# An antibody Fv against a DUF1330 protein

The target is a DUF1330 domain-containing protein from Alphaproteobacteria. Its site combines a helical stretch with nearby strands and loops, offering nonpolar, polar and charged side chains.

Target sequence: MAAYVIVDSHIKNLEGMQEYIDKVGATLQPHGGQPIIAGTNIEIVEGDWNPNRVVVVQFPSMDAAKAWYNSPAYQEILPIRTANTDDKVILVEGL

Starting antibody Fv: VH: QVQLVQSGAEVKKPGSSVKVSCKASGYTSTTSRTHWVRQAPGQGLEWMGWIDPEKGKTQYNEKFKGRVTITADKSTSTAYMELSSLRSEDTAVYYCARMEDIEVYWGQGTTVTVSS VL: DIQMTQSPSSLSASVGDRVTITCKASQNIYDFLAWYQQKPGKAPKSLISSVKKSHSGVPSRFSGSGSGTDFTLTISSLQPEDFATYFCQQLLKTPWTFGQGTKVEIK

Predicted complex (target, then binder):
Amino acid sequence: MAAYVIVDSHIKNLEGMQEYIDKVGATLQPHGGQPIIAGTNIEIVEGDWNPNRVVVVQFPSMDAAKAWYNSPAYQEILPIRTANTDDKVILVEGL
Amino acid sequence: QVQLVQSGAEVKKPGSSVKVSCKASGYTSTTSRTHWVRQAPGQGLEWMGWIDPEKGKTQYNEKFKGRVTITADKSTSTAYMELSSLRSEDTAVYYCARMEDIEVYWGQGTTVTVSS
Amino acid sequence: DIQMTQSPSSLSASVGDRVTITCKASQNIYDFLAWYQQKPGKAPKSLISSVKKSHSGVPSRFSGSGSGTDFTLTISSLQPEDFATYFCQQLLKTPWTFGQGTKVEIK
Repeated sequence: MAAYVIVDSHIKNLEGMQEYIDKVGATLQPHGGQPIIAGTNIEIVEGDWNPNRVVVVQFPSMDAAKAWYNSPAYQEILPIRTANTDDKVILVEGL
Repeated sequence: QVQLVQSGAEVKKPGSSVKVSCKASGYTSTTSRTHWVRQAPGQGLEWMGWIDPEKGKTQYNEKFKGRVTITADKSTSTAYMELSSLRSEDTAVYYCARMEDIEVYWGQGTTVTVSS
Repeated sequence: DIQMTQSPSSLSASVGDRVTITCKASQNIYDFLAWYQQKPGKAPKSLISSVKKSHSGVPSRFSGSGSGTDFTLTISSLQPEDFATYFCQQLLKTPWTFGQGTKVEIK
């Protein structure tokens, strides 16, 4: 079953994110990660929530997504994201 | 709220130097860079370079390499841009700018006029 | 360097008109685009960041849209105080690059 990394992203320091932005794509590819949503063109249809910038990355499995997150390549750049954002990140298994 | 206050207008002769100051207040990020951007009369905006006051790192537009020096004083939250070997085409309004979050805040501008 | 191409370079419109300004990036900048208003003798004023996020105090008649390489600023009902030059800027990387500007004039 496919798995999805879903991010509600709030960048606190865009300039601090430059290295992460440049490198994150290369960390995804060995694990089959494919960005399928990224943007701020969001319509709130209903409910009391306030997403800012939504990113969705599709993986071939839950194990692949976890392997990516724990990979040395991603872990090296992860601190850049956590220092420069107030991101909310979840991992969701598909049907 | 981010505020940037720049030093006053300058009139300079060709071959001299100018140093413009930019004092920042009201920001929460310690890693924000101070950028310098100029605008010649009737022209668009042209990026000159930036300084990261925490790391002391700078980057300059190749067009100005060798003539521009950007410095910062963390204790006063002030950045400086010095442009040397002034020419008449350096006549412009010089802006400092800082990003807080994803928004860019601008100083009021400093007019530098280079004339004989 | 990422080039930003704005169109039109100028336009004339009446109060109440809907005004549309476009900005095209030479490569994908995702949503790292801002819009500015500049009046003669004044610094640029931030209107919109991240394509469509309005700066505090910006009237609701200003809206942004687009993604990737093609972006739009819309003024839904032009007001007398909206006479200005408008610039887009990419913020994906340095050097910061700006559109050439669009001068909005009253008819």

Every structure and outcome here is computed, and nothing is measured. Numbering runs sequentially along each chain. Each mutant is made from, and compared with, the best design so far, called the reference.

## CDR-H3 and the light-chain loops

Is heavy M99I/light K52S likely to make the binder stickier?

Result: Yes, it is predicted to be far stickier. Heavy I99 keeps methionine's contacts with target L14 and E15. Light K52 only grazes target T40, whereas serine hydrogen-bonds to its side chain and backbone. The shorter residue may let the loop settle closer, though neither substitution is tested alone. Both enter the reference.

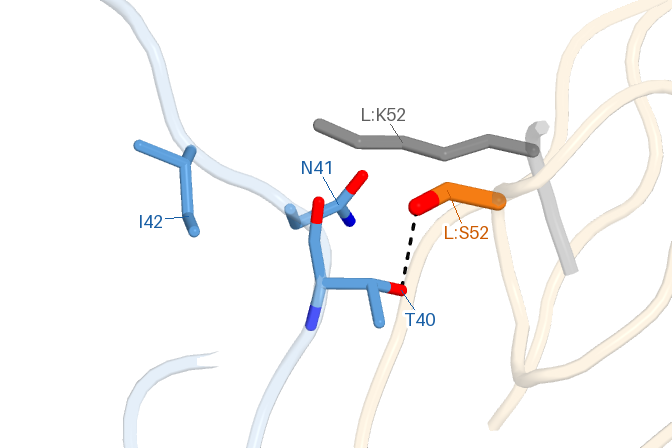
Light K52S, with the old side chain gray, the new one orange, and target T40, N41 and I42 blue. In every panel, a dashed line is a polar contact in that particular model; a bond that most other predictions lack is treated as absent in the text.

What would you expect heavy R33K/I102W to do to binding?

Result: Weaken it, the prediction says. Heavy K33 holds target E15 as arginine does. Heavy W102 reaches beyond target I11 to L14, but heavy I99 and D101 lose their contacts with that leucine, suggesting that the large ring crowds its neighbours.

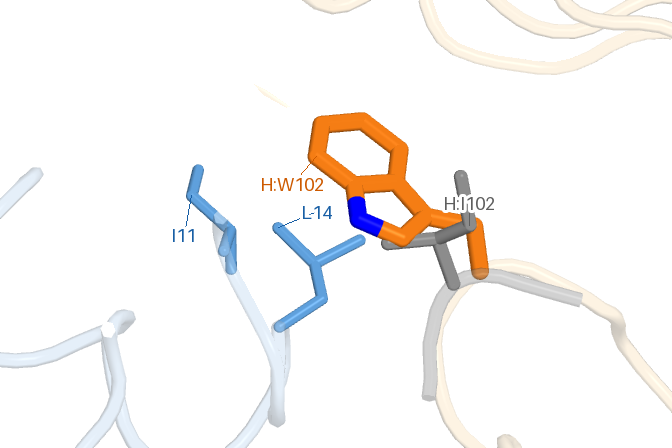
Heavy I102W with target I11 and L14.

Would heavy E54G/light F32L hurt the binder's grip?

Result: Yes, modelled binding weakens. Heavy position 54 has no stable contact either way. Light F32 lies against target L14 and I21, while the smaller leucine reaches only I21. Heavy T31 also loses its hydrogen bond to target N13.

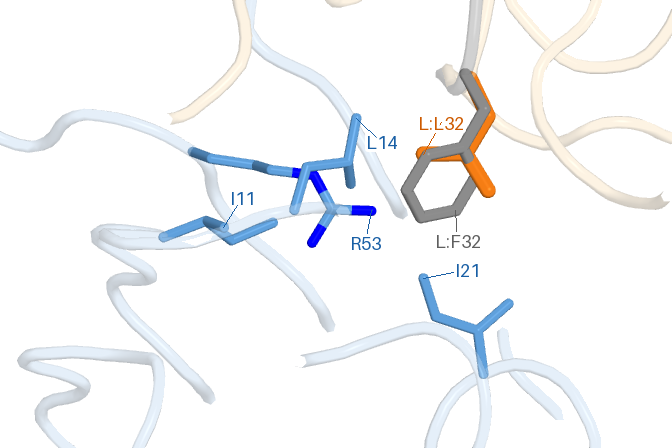
Light F32L with target I11, L14, I21 and R53.

What does heavy I102V/light L33Y do to affinity?

Result: It leaves predicted affinity about the same, so the reference stays. Valine preserves the nonpolar contact with target I11, and light position 33 stays out of steady contact. Elsewhere, new hydrogen bonds from light K53 may offset losses that include the bond from heavy T31 to target N13.

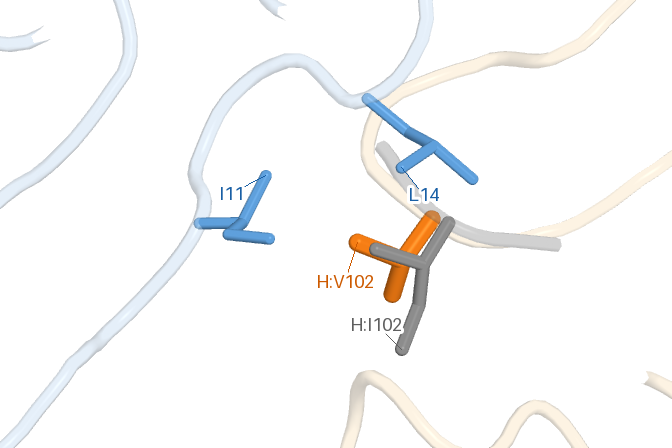
Heavy I102V beside target I11 and L14.

## Around target T40, N52 and R53

Is heavy T30S with light K53W/L91V likely to tighten binding?

Result: No, predicted binding is far weaker. Heavy T30 and light L91 only brush the target, whereas light K53 rests on target T40 and hydrogen-bonds to N52. Losing lysine is a plausible cause, but the mutant cannot be placed reliably enough to tell.

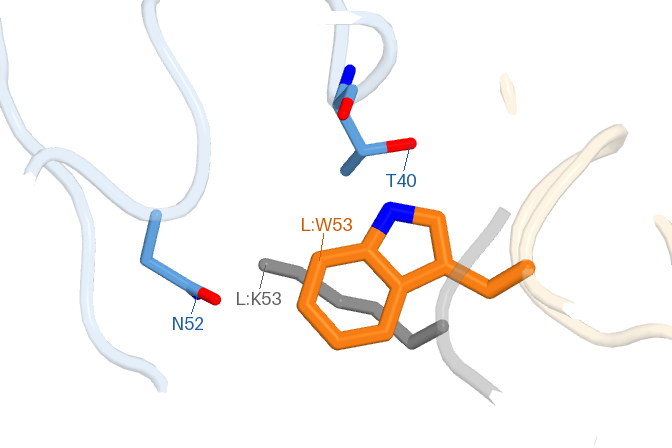
Light K53W with target T40 and N52.

What might heavy S32R with light D31W/K53R do to binding strength?

Result: It is expected to reduce it. Light W31 finds new packing, including target S9 and V55, but gives up aspartate's salt bridge to target R53. The new light-chain arginine still bonds to target N52, yet brings positive charge near target R53, so repulsion may contribute. Heavy position 32 loses only a glancing contact.

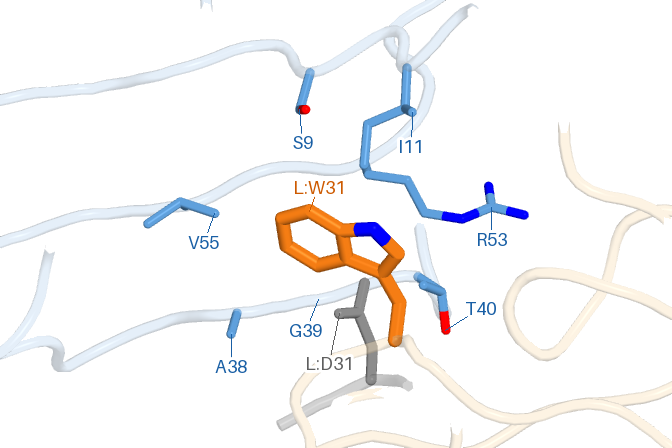
Light D31W among target S9, A38, G39, T40, R53 and V55.

Would heavy T30Q/light K53Y loosen the binder's hold?

Result: Yes, the modelled hold is far weaker. Neither new side chain touches the target steadily. Heavy T30 has little contact to lose, so suspicion falls on light K53, whose packing on target T40 and bonds to N52 disappear.

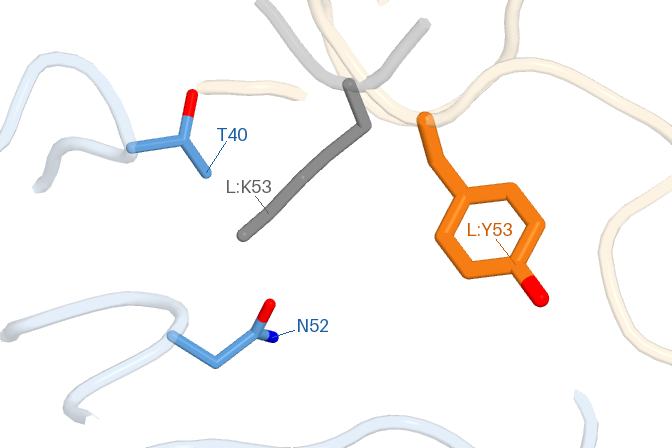
Light K53Y with target T40 and N52.

How does heavy S29Y/S32Y with light D31V affect affinity?

Result: It sharply lowers predicted affinity. Bulky rings replace serines that skim target N13 and E15, and valine cannot supply aspartate's charge opposite target R53. Either change could matter, and no trustworthy bound arrangement emerges to separate them.

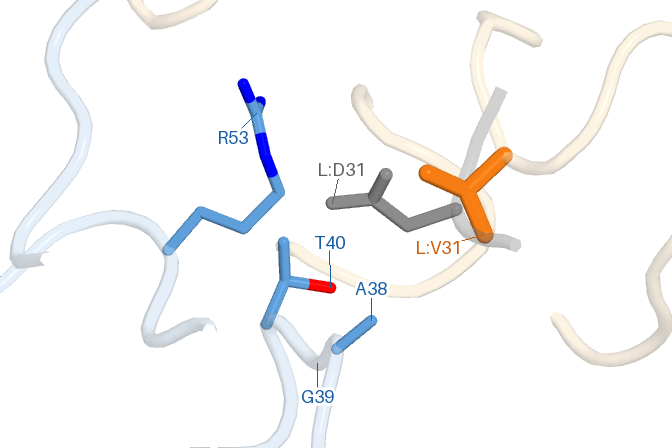
Light D31V with target A38, G39, T40 and R53.

Is light D31I/S50R likely to make the binder stickier?

Result: No, it is predicted to be far less sticky. Isoleucine removes the acidic partner of target R53, while a long cation replaces light S50, whose backbone bonds to target T40. Charge mismatch and crowding are plausible, but the new contacts are too uncertain to read.

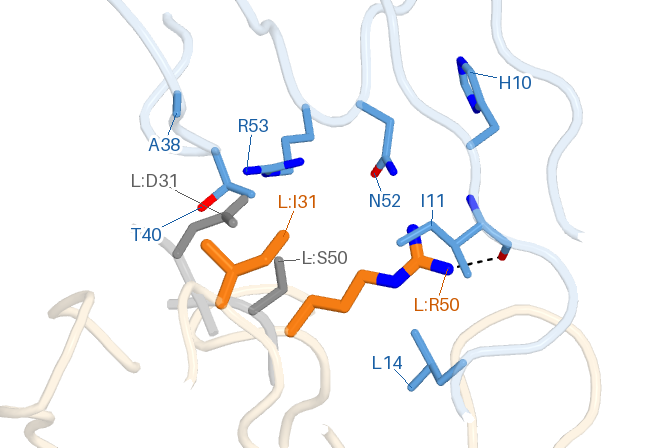
Light D31I/S50R with target residues including A38, T40, N52 and R53.

## Around target L14 and I21

What would you expect from heavy R33K/light F32L?

Result: Much weaker computed binding. Heavy K33 retains the contacts with target E15, light L32 again misses target L14, and light K53 loses its bond to the backbone of target N52. These modest changes do not fully explain so large a drop.

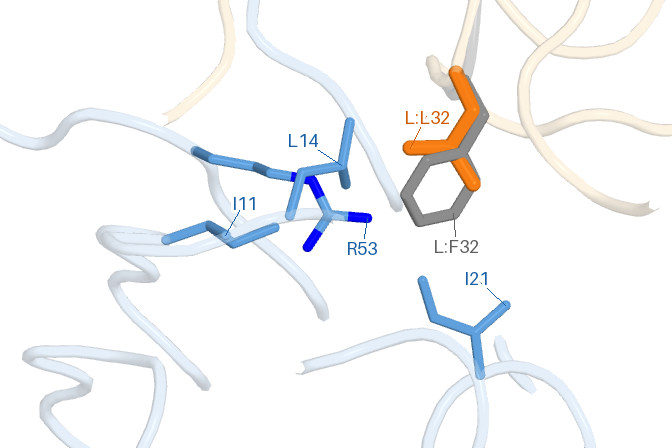
Light F32L beside target I11, L14, I21 and R53.

Would heavy D101E with light Y30F/L92Y hurt the grip?

Result: No, the predicted grip improves greatly. Heavy E101 keeps the backbone bond to target L14 and, being longer, also rests against target K12. Light F30, lacking tyrosine's hydroxyl, contacts target P35 as well as A38. Light Y92 keeps the backbone bond to target Q18 and adds packing on I21.

Each substitution adds contact while preserving what is there, which may explain their joint gain. All three enter the reference.

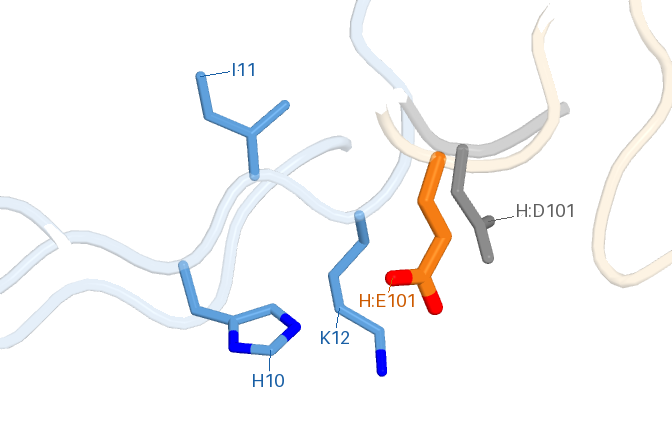
Heavy D101E with target H10, I11 and K12.

What does light F32L/T94S do to affinity?

Result: It lowers computed affinity. Light position 94 makes no lasting contact in either form. Target L14, however, loses both light position 32 and heavy I99 as partners, which suggests poorer burial of this hydrophobic side chain.

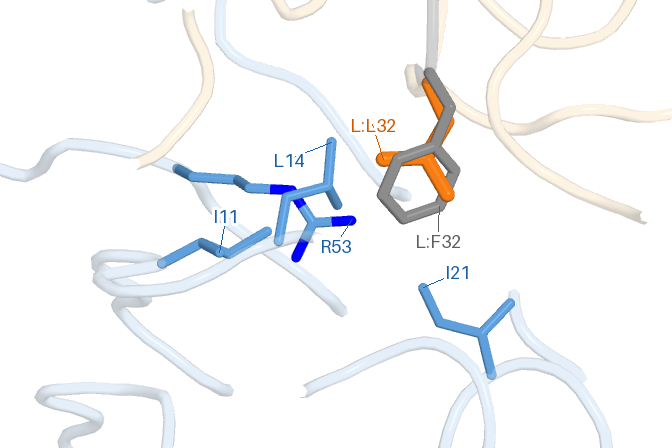
Light F32L near target I11, L14, I21 and R53.

Is heavy I102V with light F32L/K53P likely to bind more tightly?

Result: No, it is predicted to bind far more loosely. Heavy V102 still meets target I11, but light L32 misses target L14. Proline touches target N52 without lysine's hydrogen bonds, and neighbouring light S52 loses its bonds to target T40, perhaps because proline reshapes the loop.

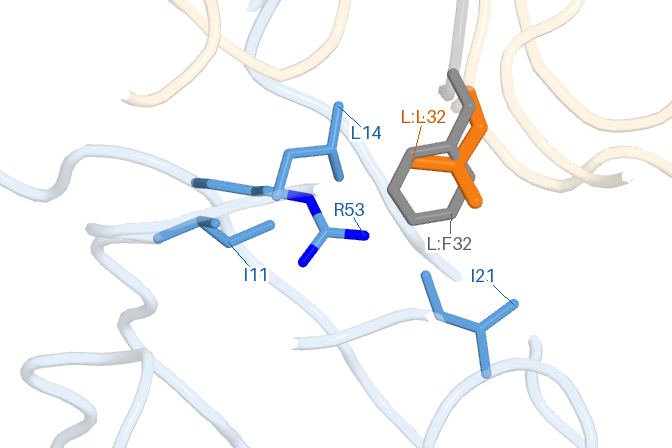
Light F32L shown with target I11, L14, I21 and R53.

## CDR-L1 and CDR-L3

What should heavy I99L with light D31S/Y92D do to binding, if anything?

Result: Weaken it greatly, by prediction. Heavy L99 keeps isoleucine's partners. Light S31 offers target R53 a hydrogen bond in place of a salt bridge, and light D92 keeps the backbone bond to target Q18 but leaves I21. Light S52 also loses contacts. A new salt bridge from heavy R33 to target E15 apparently cannot compensate.

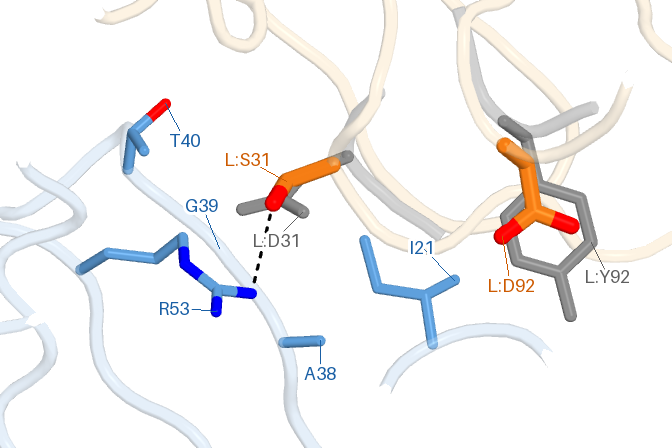
Light D31S/Y92D with target I21, A38, G39, T40 and R53.

Would light F30L/K53Y/Y92W hurt the binder's hold?

Result: Yes, modelled binding falls steeply. Light L30 keeps target P35 but loses A38. Light Y53 merely skims target T40, with no bonds to N52. Light W92 still covers target I21 but loses the backbone bond to Q18. Any of these losses could contribute.

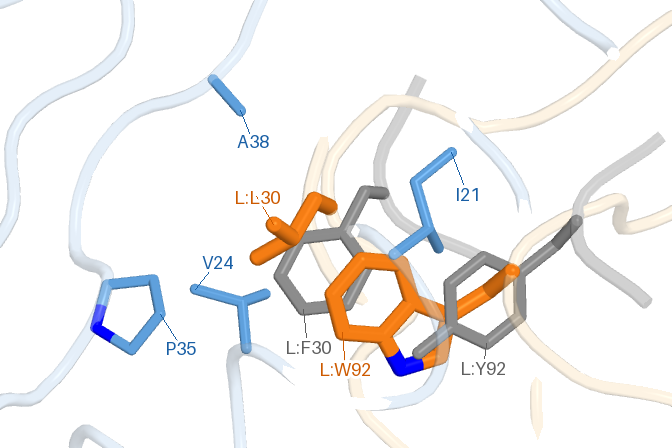
Light F30L/Y92W with target I21, V24, P35 and A38.

What does light F32L/L33Y do to affinity?

Result: It greatly lowers predicted affinity. Light L32 loses target L14, although light V51 now touches it. Light Y33 makes no steady contact itself, yet heavy E101 leaves target K12 and light F30 leaves target A38. Since L33Y is tolerated alongside heavy I102V, its bulk may disturb the loops only in some settings.

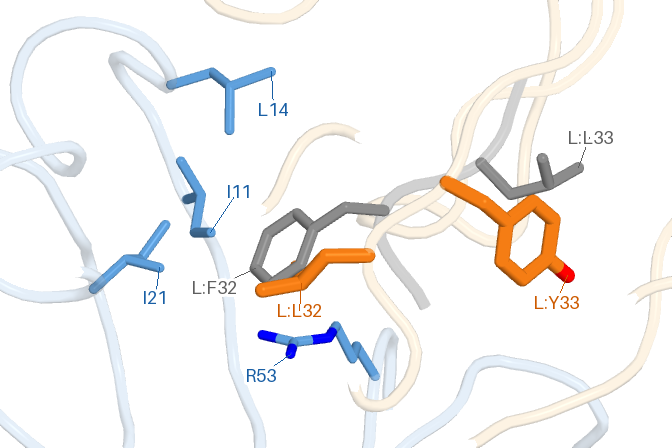
Light F32L/L33Y with target I11, L14, I21 and R53.

## The whole interface

The best design carries heavy M99I/D101E and light Y30F/K52S/L92Y. Its interface is confidently modelled, and it is predicted to bind far better than the starting Fv.

Final sequence: VH: QVQLVQSGAEVKKPGSSVKVSCKASGYTSTTSRTHWVRQAPGQGLEWMGWIDPEKGKTQYNEKFKGRVTITADKSTSTAYMELSSLRSEDTAVYYCARIEEIEVYWGQGTTVTVSS VL: DIQMTQSPSSLSASVGDRVTITCKASQNIFDFLAWYQQKPGKAPKSLISSVSKSHSGVPSRFSGSGSGTDFTLTISSLQPEDFATYFCQQLYKTPWTFGQGTKVEIK

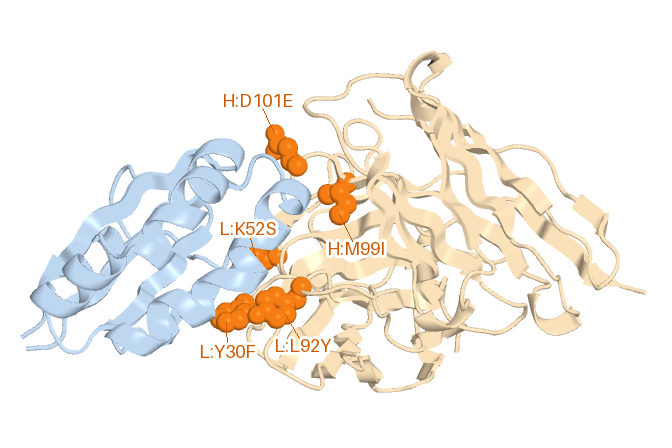
The final complex, with the target pale blue, the binder pale orange and side chains that differ from the start as orange spheres.

So what does this target want? The predictions favor nonpolar cover over target I11, L14 and I21, supplied by isoleucine or valine at heavy 102, isoleucine at heavy 99, and the rings of light F32 and Y92. Light F30 extends that cover to target P35 and A38. Heavy R33 and H35 hold target E15, while heavy E101 reaches target K12.

On the polar side, they favor aspartate at light 31 opposite target R53, small serines at light 50 and 52 beside target T40, and lysine at light 53 bonding to target N52.

They disfavor shrinking light F32 to leucine, removing the charge of light D31, and replacing light K53. Every mutant with such a change fares worse, as do those with heavy R33K or I102W, though always alongside other substitutions. Above all, the predictions favor side chains that add contact while leaving the existing hydrogen bonds and salt bridge in place.